# Minibinder substitutions against an HTH iclR-type domain-containing protein

The target is an HTH iclR-type domain-containing protein from Gammaproteobacteria.

Target sequence: MGKRRLAWQFLCLCHAREHDFSAEQVAQAVGMNSENARIFLALLNKAGRLERVWQGRGALSHRYRLLDASPLPLFKRKQPRKQPLVHQRIWNSVRILRMFTVAEVAATARASEITTRRYLRALERSRLLRVVNREEGRVLYRLNLDSGTEPPQVKPGGVYVPSRQQLYPYREEL

Starting binder: MKTLKELFEELFEVMKKYEGESGTAKFAVKLLEGNLKRIDNGEEVDFVSAFRVSVLTFQNFPDDEEAVELSNQILKILFGQN

Structure prediction before any mutation:
Amino acid sequence: MGKRRLAWQFLCLCHAREHDFSAEQVAQAVGMNSENARIFLALLNKAGRLERVWQGRGALSHRYRLLDASPLPLFKRKQPRKQPLVHQRIWNSVRILRMFTVAEVAATARASEITTRRYLRALERSRLLRVVNREEGRVLYRLNLDSGTEPPQVKPGGVYVPSRQQLYPYREEL
Amino acid sequence: MKTLKELFEELFEVMKKYEGESGTAKFAVKLLEGNLKRIDNGEEVDFVSAFRVSVLTFQNFPDDEEAVELSNQILKILFGQN
Repeated sequence: MGKRRLAWQFLCLCHAREHDFSAEQVAQAVGMNSENARIFLALLNKAGRLERVWQGRGALSHRYRLLDASPLPLFKRKQPRKQPLVHQRIWNSVRILRMFTVAEVAATARASEITTRRYLRALERSRLLRVVNREEGRVLYRLNLDSGTEPPQVKPGGVYVPSRQQLYPYREEL
Repeated sequence: MKTLKELFEELFEVMKKYEGESGTAKFAVKLLEGNLKRIDNGEEVDFVSAFRVSVLTFQNFPDDEEAVELSNQILKILFGQN
């Protein structure tokens, strides 16, 4: 669940309890970076969903009240960036390429090599990919299980495949 | 129906099992202790920290069905549904 969705749930709780809040309380409640909490509250304030009930000074943060707990449009369609999340882009590339290196997937998906390597390794540890060849400094992967358009989700201990409603555990390291 | 105190006590025991291997569980334990102390002193629960314990559970222990269910019940009480 995204941090902004959790933050919104916290704000709805505050609304139900007729309690104001600060960005720091939001950050504490959901475990998000304080700067990100401030940005989120500023967006909601600009959208007319908050009332500033106390103006902050120096180190003291603004305090807000949620005016209306009705659902926000910005959570409905993942609209603003028009670009799929990085794991979706990587998975799309994997399905197209079928056999690939980290560099090839990263380039195709427009993702960093670090993020790509981490995701591909998780998929390989869960046997969704397999290693075909290892050359010095390069690993060649092949897609082993094409589970469809929804990207597998990295979870503790394995990878969850939504289309099969199944967790594929990481293989044991011998 | 379990009370908020009972729910905090049960989740505390679950988190204690993870405490030796998880800094997140140690943090959850401290938050739960704080609210249990507030309840014992007749004080209002700190709902910010109570909400945080549920978030920590969902984010870090999603496969522990007991912990997730306890956290869902805590959230129901916090929203005033009991």

All structures and binding changes described here were computed, and none was measured in the lab.

## Helix 4 opposite target Leu13

Round 1 changed the binder's Phe79 to Met. The phenylalanine, in helix 4, lay against target Cys12 and Leu13. Binding was predicted to stay about the same, so the starting design remained the running best. In a shifted pose, Met79 touched only Leu13, which suggested that a flexible hydrophobic chain could stand in for the ring here.

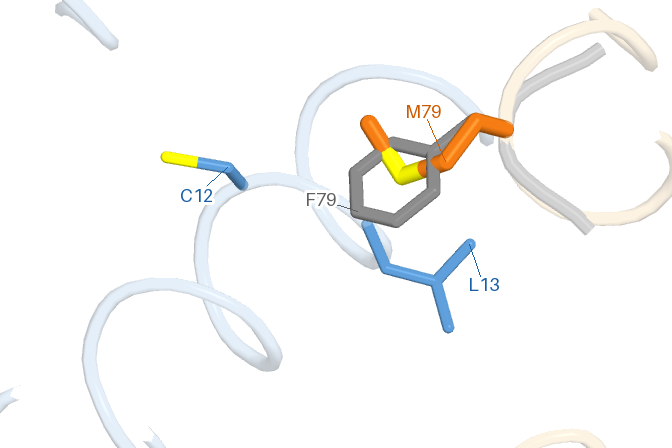
Phe79 to Met beside target Cys12 and Leu13, with the old side chain in gray, the new one in orange and target residues in blue. Only one of the repeated predictions is pictured each time, with dashes for its possible hydrogen bonds; the discussion ignores those that don't recur across predictions.

Round 2 replaced the same ring on Cys12 and Leu13 by changing Phe79 to Gln. This variant was also expected to bind about as well as the start, and it was not kept. The pose moved, and Gln79 retained only Leu13. Since a polar amide was tolerated, this design probably depended little on the ring.

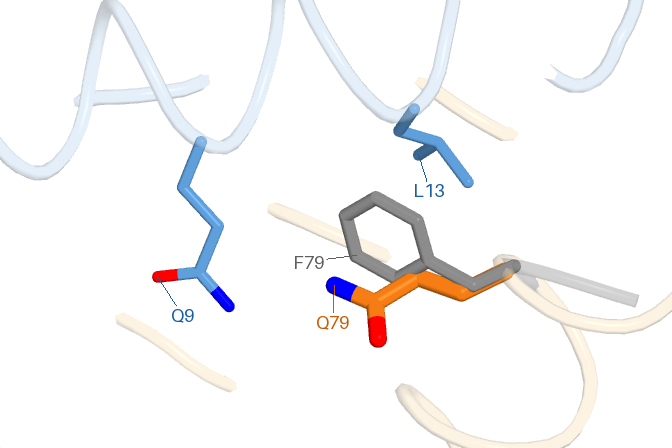
Phe79 to Gln, with target Gln9 and Leu13.

## Along helix 3

In round 3, the binder's Arg52 went to Asn. The arginine had hydrogen bonded to the backbone of target Gln28 and rested against Ala29 and Val30. The substitution was predicted to weaken binding greatly and was discarded. The variant could not be placed reliably on the target. Asparagine can donate hydrogen bonds, but it was probably too short to reach that backbone while covering the neighboring residues.

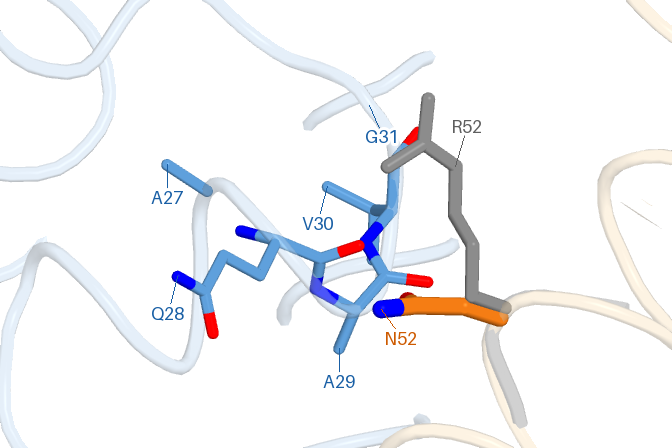
Arg52 to Asn, overlaid on the earlier pose near target Gln28, Ala29 and Val30.

Round 4 took Gln59 to Glu, farther along helix 3, where the glutamine only grazed target Met1 and Leu6. This was predicted to strengthen binding, and the variant became the running best. Glu59 formed a salt bridge with target Lys3. The two side chains have nearly the same shape, so the gain most likely came from putting a negative charge within reach of the lysine.

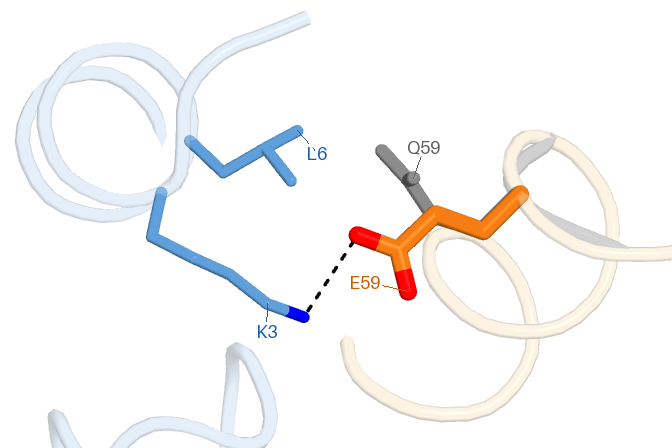
Gln59 to Glu, with target Lys3 and Leu6.

Round 5 changed Phe51 to Met. This binder ring sat among target Gln9, Phe10, Leu13, Ala29 and Val30. The result was expected to be a far weaker binder and was set aside. No dependable binding arrangement emerged. Methionine is hydrophobic too, but it presumably lacked the broad, rigid surface needed to fill this largely nonpolar patch.

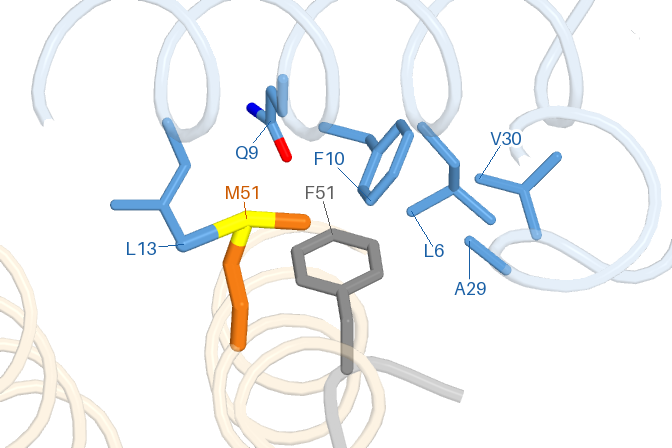
Phe51 to Met among target Gln9, Phe10, Leu13, Ala29 and Val30.

Round 6 combined Arg52 to Lys with Val55 to Ser. In the running best, Arg52 bonded to the target's Gln28 backbone and touched Ala29, Val30 and Gly31, while Val55 met Leu6 and Val30. Together the substitutions were predicted to weaken binding sharply, and neither was kept.

Lys52 preserved the hydrogen bond and the Ala29 contact, and Ser55 stayed on Leu6 and bonded to the Ala29 backbone, but both left Val30, and Lys52 also lost Gly31. As the pose shifted, binder Gln81 gained a hydrogen bond to target Arg17, while binder Phe47 and Val48 lost Phe10 and Gln28, respectively. The new polar contacts apparently did not repay the lost packing, though the cost could not be assigned to either substitution.

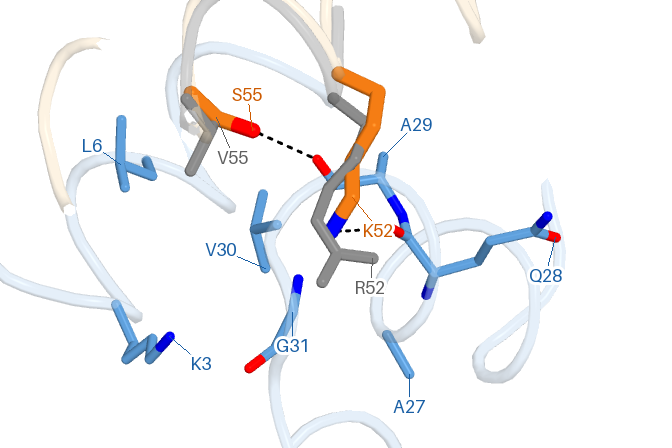
Arg52 to Lys and Val55 to Ser, with target Leu6, Gln28, Ala29, Val30 and Gly31.

## Helix 4 and the flanks of helix 3

Round 7 tried Phe79 to Met again, now in the design carrying Glu59, where the ring still touched target Cys12 and Leu13. This time it was predicted to weaken binding, leaving the running best unchanged. Met79 held both contacts, but the pose shifted and binder Phe51 and Arg52 both came away from target Val30. That more distant loss may explain the difference from round 1: the same substitution can behave differently in a slightly different binder.

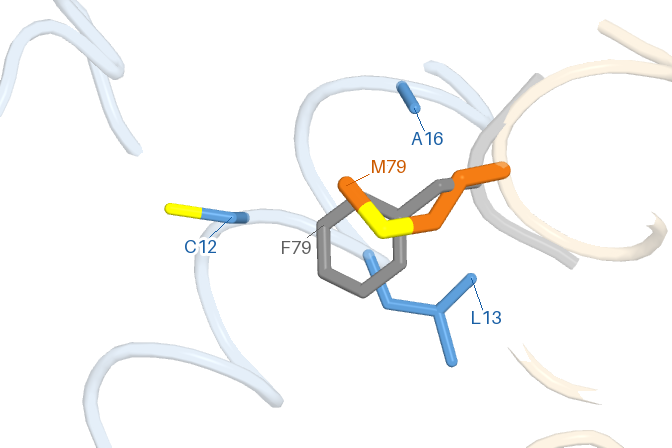
Phe79 to Met, with target Cys12, Leu13 and Ala16.

Round 8 paired Phe47 to Leu with Asn60 to Gly, both in helix 3. Phe47 had spread across target Phe10, Leu13, Cys14, Arg17 and His19, and Asn60 had a backbone hydrogen bond with target Thr115. The variant was expected to be a much stronger binder and took over as the running best.

Leu47 touched just Arg17 and His19, and Gly60 had no persistent partner. The pose shifted, bringing binder Val48 against target Gln25. The contacts alone did not explain so large a gain. A smaller residue at 47 may have let the helix settle better, or glycine may have eased the backbone at 60, but neither was tested alone.

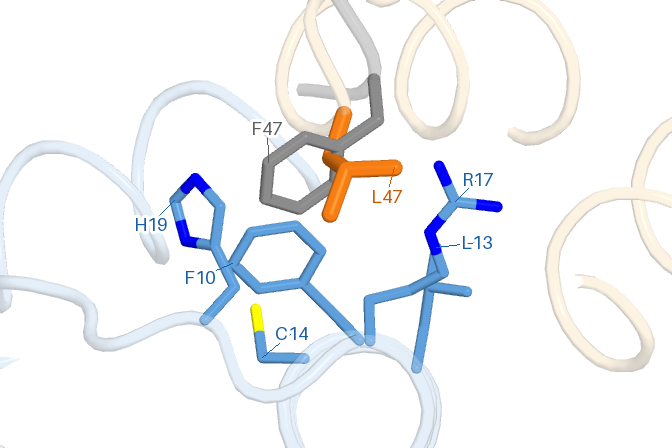
Phe47 to Leu, with target Phe10, Leu13, Cys14, Arg17 and His19.

## Helix 3 between target Phe10 and Ala29

Round 9 changed Leu47 to Thr and Val48 to Leu. The leucine had lain against target Arg17 and His19, and the valine against Phe10, Gln25, Gln28 and Ala29. The pair was predicted to weaken binding severely and was dropped. Where this variant would sit was uncertain. Threonine may have offered too little nonpolar surface, or leucine may have crowded the valine's space, or both.

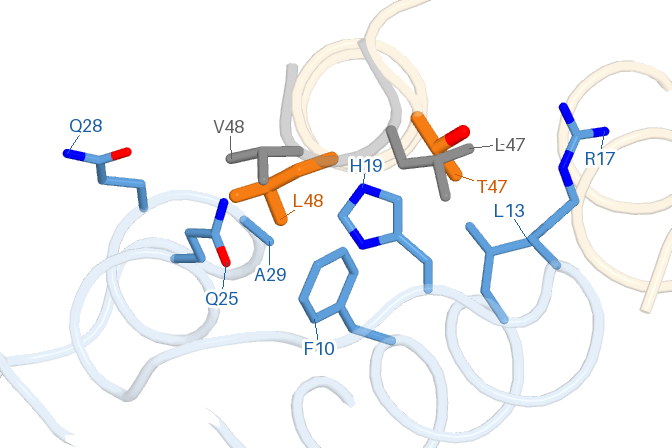
Leu47 to Thr and Val48 to Leu, overlaid on the earlier pose near target Phe10, Arg17, His19, Gln25, Gln28 and Ala29.

Round 10 changed only Val48 to Trp, at the spot bordered by target Phe10, Gln25, Gln28 and Ala29. A weaker binder was expected, so valine stayed. Trp48 kept Phe10, Gln28 and Ala29 but lost Gln25. The large indole reached no new partner and probably fitted this space less neatly than a compact side chain.

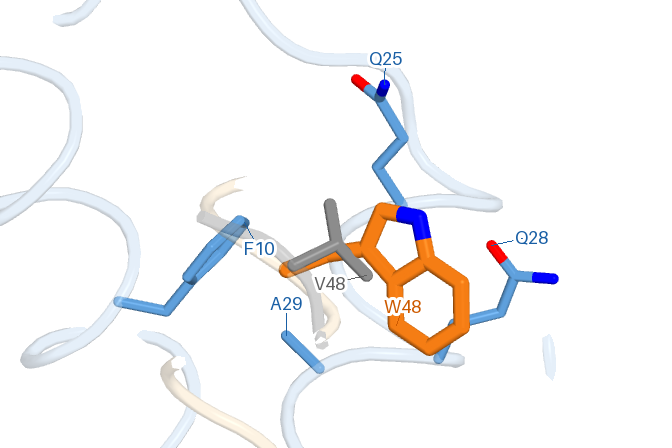
Val48 to Trp, with target Phe10, Gln25, Gln28 and Ala29.

Round 11 made Phe51 to Ile together with Arg52 to Glu. At this stage Phe51 contacted target Gln9, Phe10, Leu13 and Ala29, while Arg52 bonded to the Gln28 backbone and touched Ala29 and Gly31. The combination was predicted to weaken binding drastically and went no further. It yielded no trustworthy complex. Either substitution could have been responsible, since isoleucine covers less area than phenylalanine, and glutamate's carboxylate cannot donate a hydrogen bond to a backbone carbonyl.

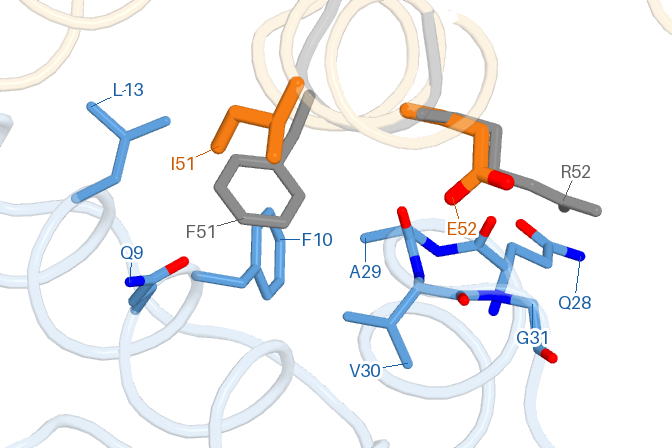
Phe51 to Ile and Arg52 to Glu, overlaid on the earlier pose near target Phe10, Leu13, Gln28, Ala29 and Gly31.

## The C-terminal region and the face of helix 3

Round 12 took Asn82 to Asp, at a binder loop position with no lasting target contact. Predicted binding was essentially unchanged, and the substitution was not adopted. Asp82 found no steady partner either. Unlike Glu59, this added negative charge apparently had nothing to pair with.

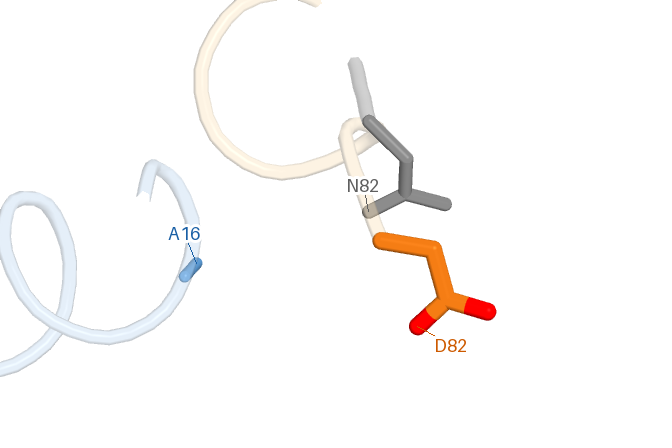
Asn82 to Asp, with target Ala16.

Round 13 joined Arg52 to Asn with Glu59 to Leu. Arg52 had been engaging the target's Gln28 backbone, Ala29 and Gly31, and Glu59 had been paired with Lys3. The variant was expected to be a much weaker binder and was rejected. Its position on the target was unresolved. Asn52 alone had been very costly in round 3 and might have sufficed here, so any further cost of removing the salt bridge remained unknown.

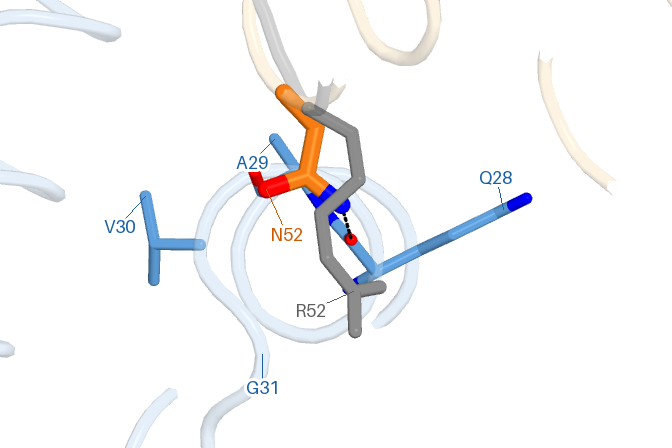
Arg52 to Asn, with target Gln28, Ala29, Val30 and Gly31.

Round 14 changed Val48 to Phe, replacing the side chain that met target Phe10, Gln25, Gln28 and Ala29. This was predicted to weaken binding by a wide margin, and the running best stood. In a shifted pose, Phe48 touched Phe10, His19 and Gln25 but left Gln28 and Ala29, while binder Leu47 picked up Leu13. The ring seemed to have moved the binder out of its earlier fit. Size alone was not the explanation, because the larger tryptophan had cost less, perhaps by staying on Gln28 and Ala29.

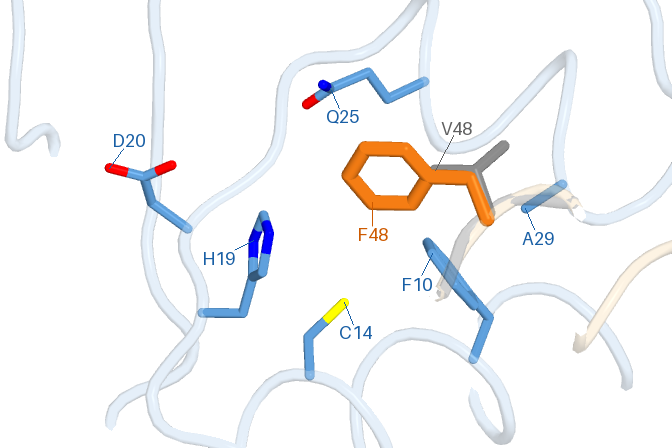
Val48 to Phe, with target Phe10, His19, Gln25 and Ala29.

Round 15 changed Phe79 to Tyr, where the helix 4 ring rested on target Cys12 and Leu13. Binding was expected to be about the same, so phenylalanine was retained. Tyr79 preserved both contacts and added a hydrogen bond to the backbone of target Gln9. That bond may merely have offset the cost of taking the hydroxyl out of water.

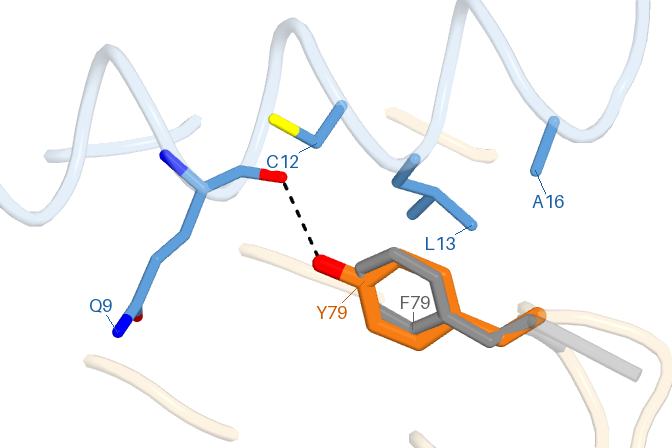
Phe79 to Tyr, with target Gln9, Cys12, Leu13 and Ala16.

Round 16 took Phe51 to Lys, amid the ring's contacts with target Gln9, Phe10, Leu13 and Ala29. The substitution was predicted to weaken binding greatly and was not carried forward. No convincing docked structure was obtained. Like methionine, lysine lacked the ring's flat surface, and it probably also put a charge into nonpolar surroundings.

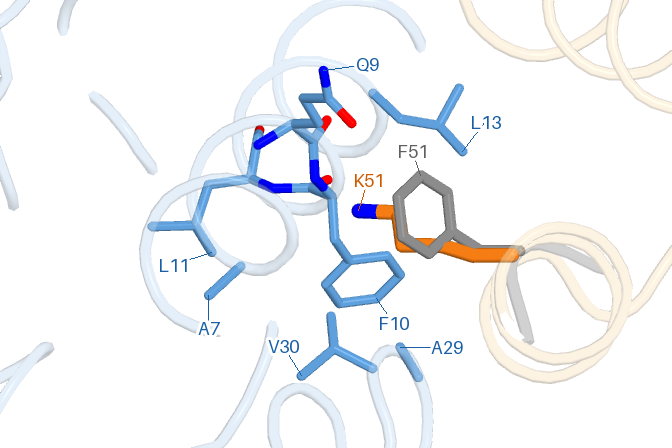
Phe51 to Lys, overlaid on the earlier pose near target Gln9, Phe10, Leu13 and Ala29.

## What this target wants from a binder

The best design overall came from round 8 and carried Phe47 to Leu, Gln59 to Glu and Asn60 to Gly. It was expected to be a far stronger binder than the start, and its interface was modelled with confidence.

Final binder: MKTLKELFEELFEVMKKYEGESGTAKFAVKLLEGNLKRIDNGEEVDLVSAFRVSVLTFEGFPDDEEAVELSNQILKILFGQN

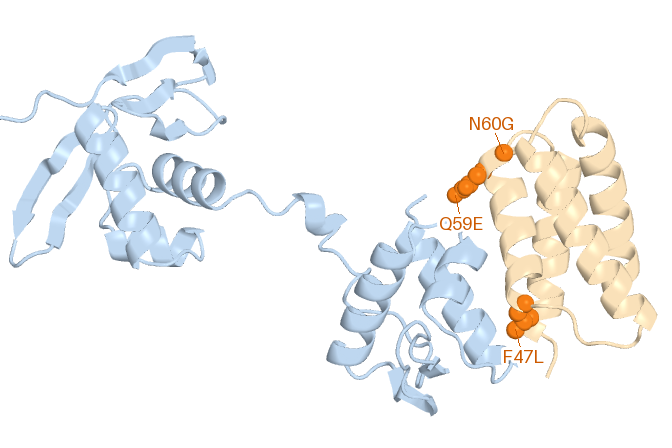
The whole final complex, with the target in pale blue, the binder in pale orange and side chains that differ from the start as orange spheres.

The predictions favored an interface carried mainly by the binder's helix 3. They preferred phenylalanine at 51, against target Gln9, Phe10, Leu13 and Ala29, and a long arginine at 52, reaching the Gln28 backbone. Compact valine suited 48, and an acidic side chain at 59 was rewarded opposite Lys3. Leu47, beside target Arg17 and His19, was favored together with Gly60, with the credit unresolved. Val55 supplied nonpolar contact with Leu6 and Val30, although it was never varied alone.

On helix 4, the untested Leu78 lay against target Leu13 and made a backbone hydrogen bond to Arg17. Position 79 was more forgiving: tyrosine matched phenylalanine, while methionine and glutamine did so in the starting design, and methionine fell short once Glu59 was present.

The predictions argued against flexible or charged replacements at 51, a short side chain at 52 and aromatic rings at 48. They also gave no reward for an unpaired charge at 82, or for extra hydrogen bonds gained at the expense of packing.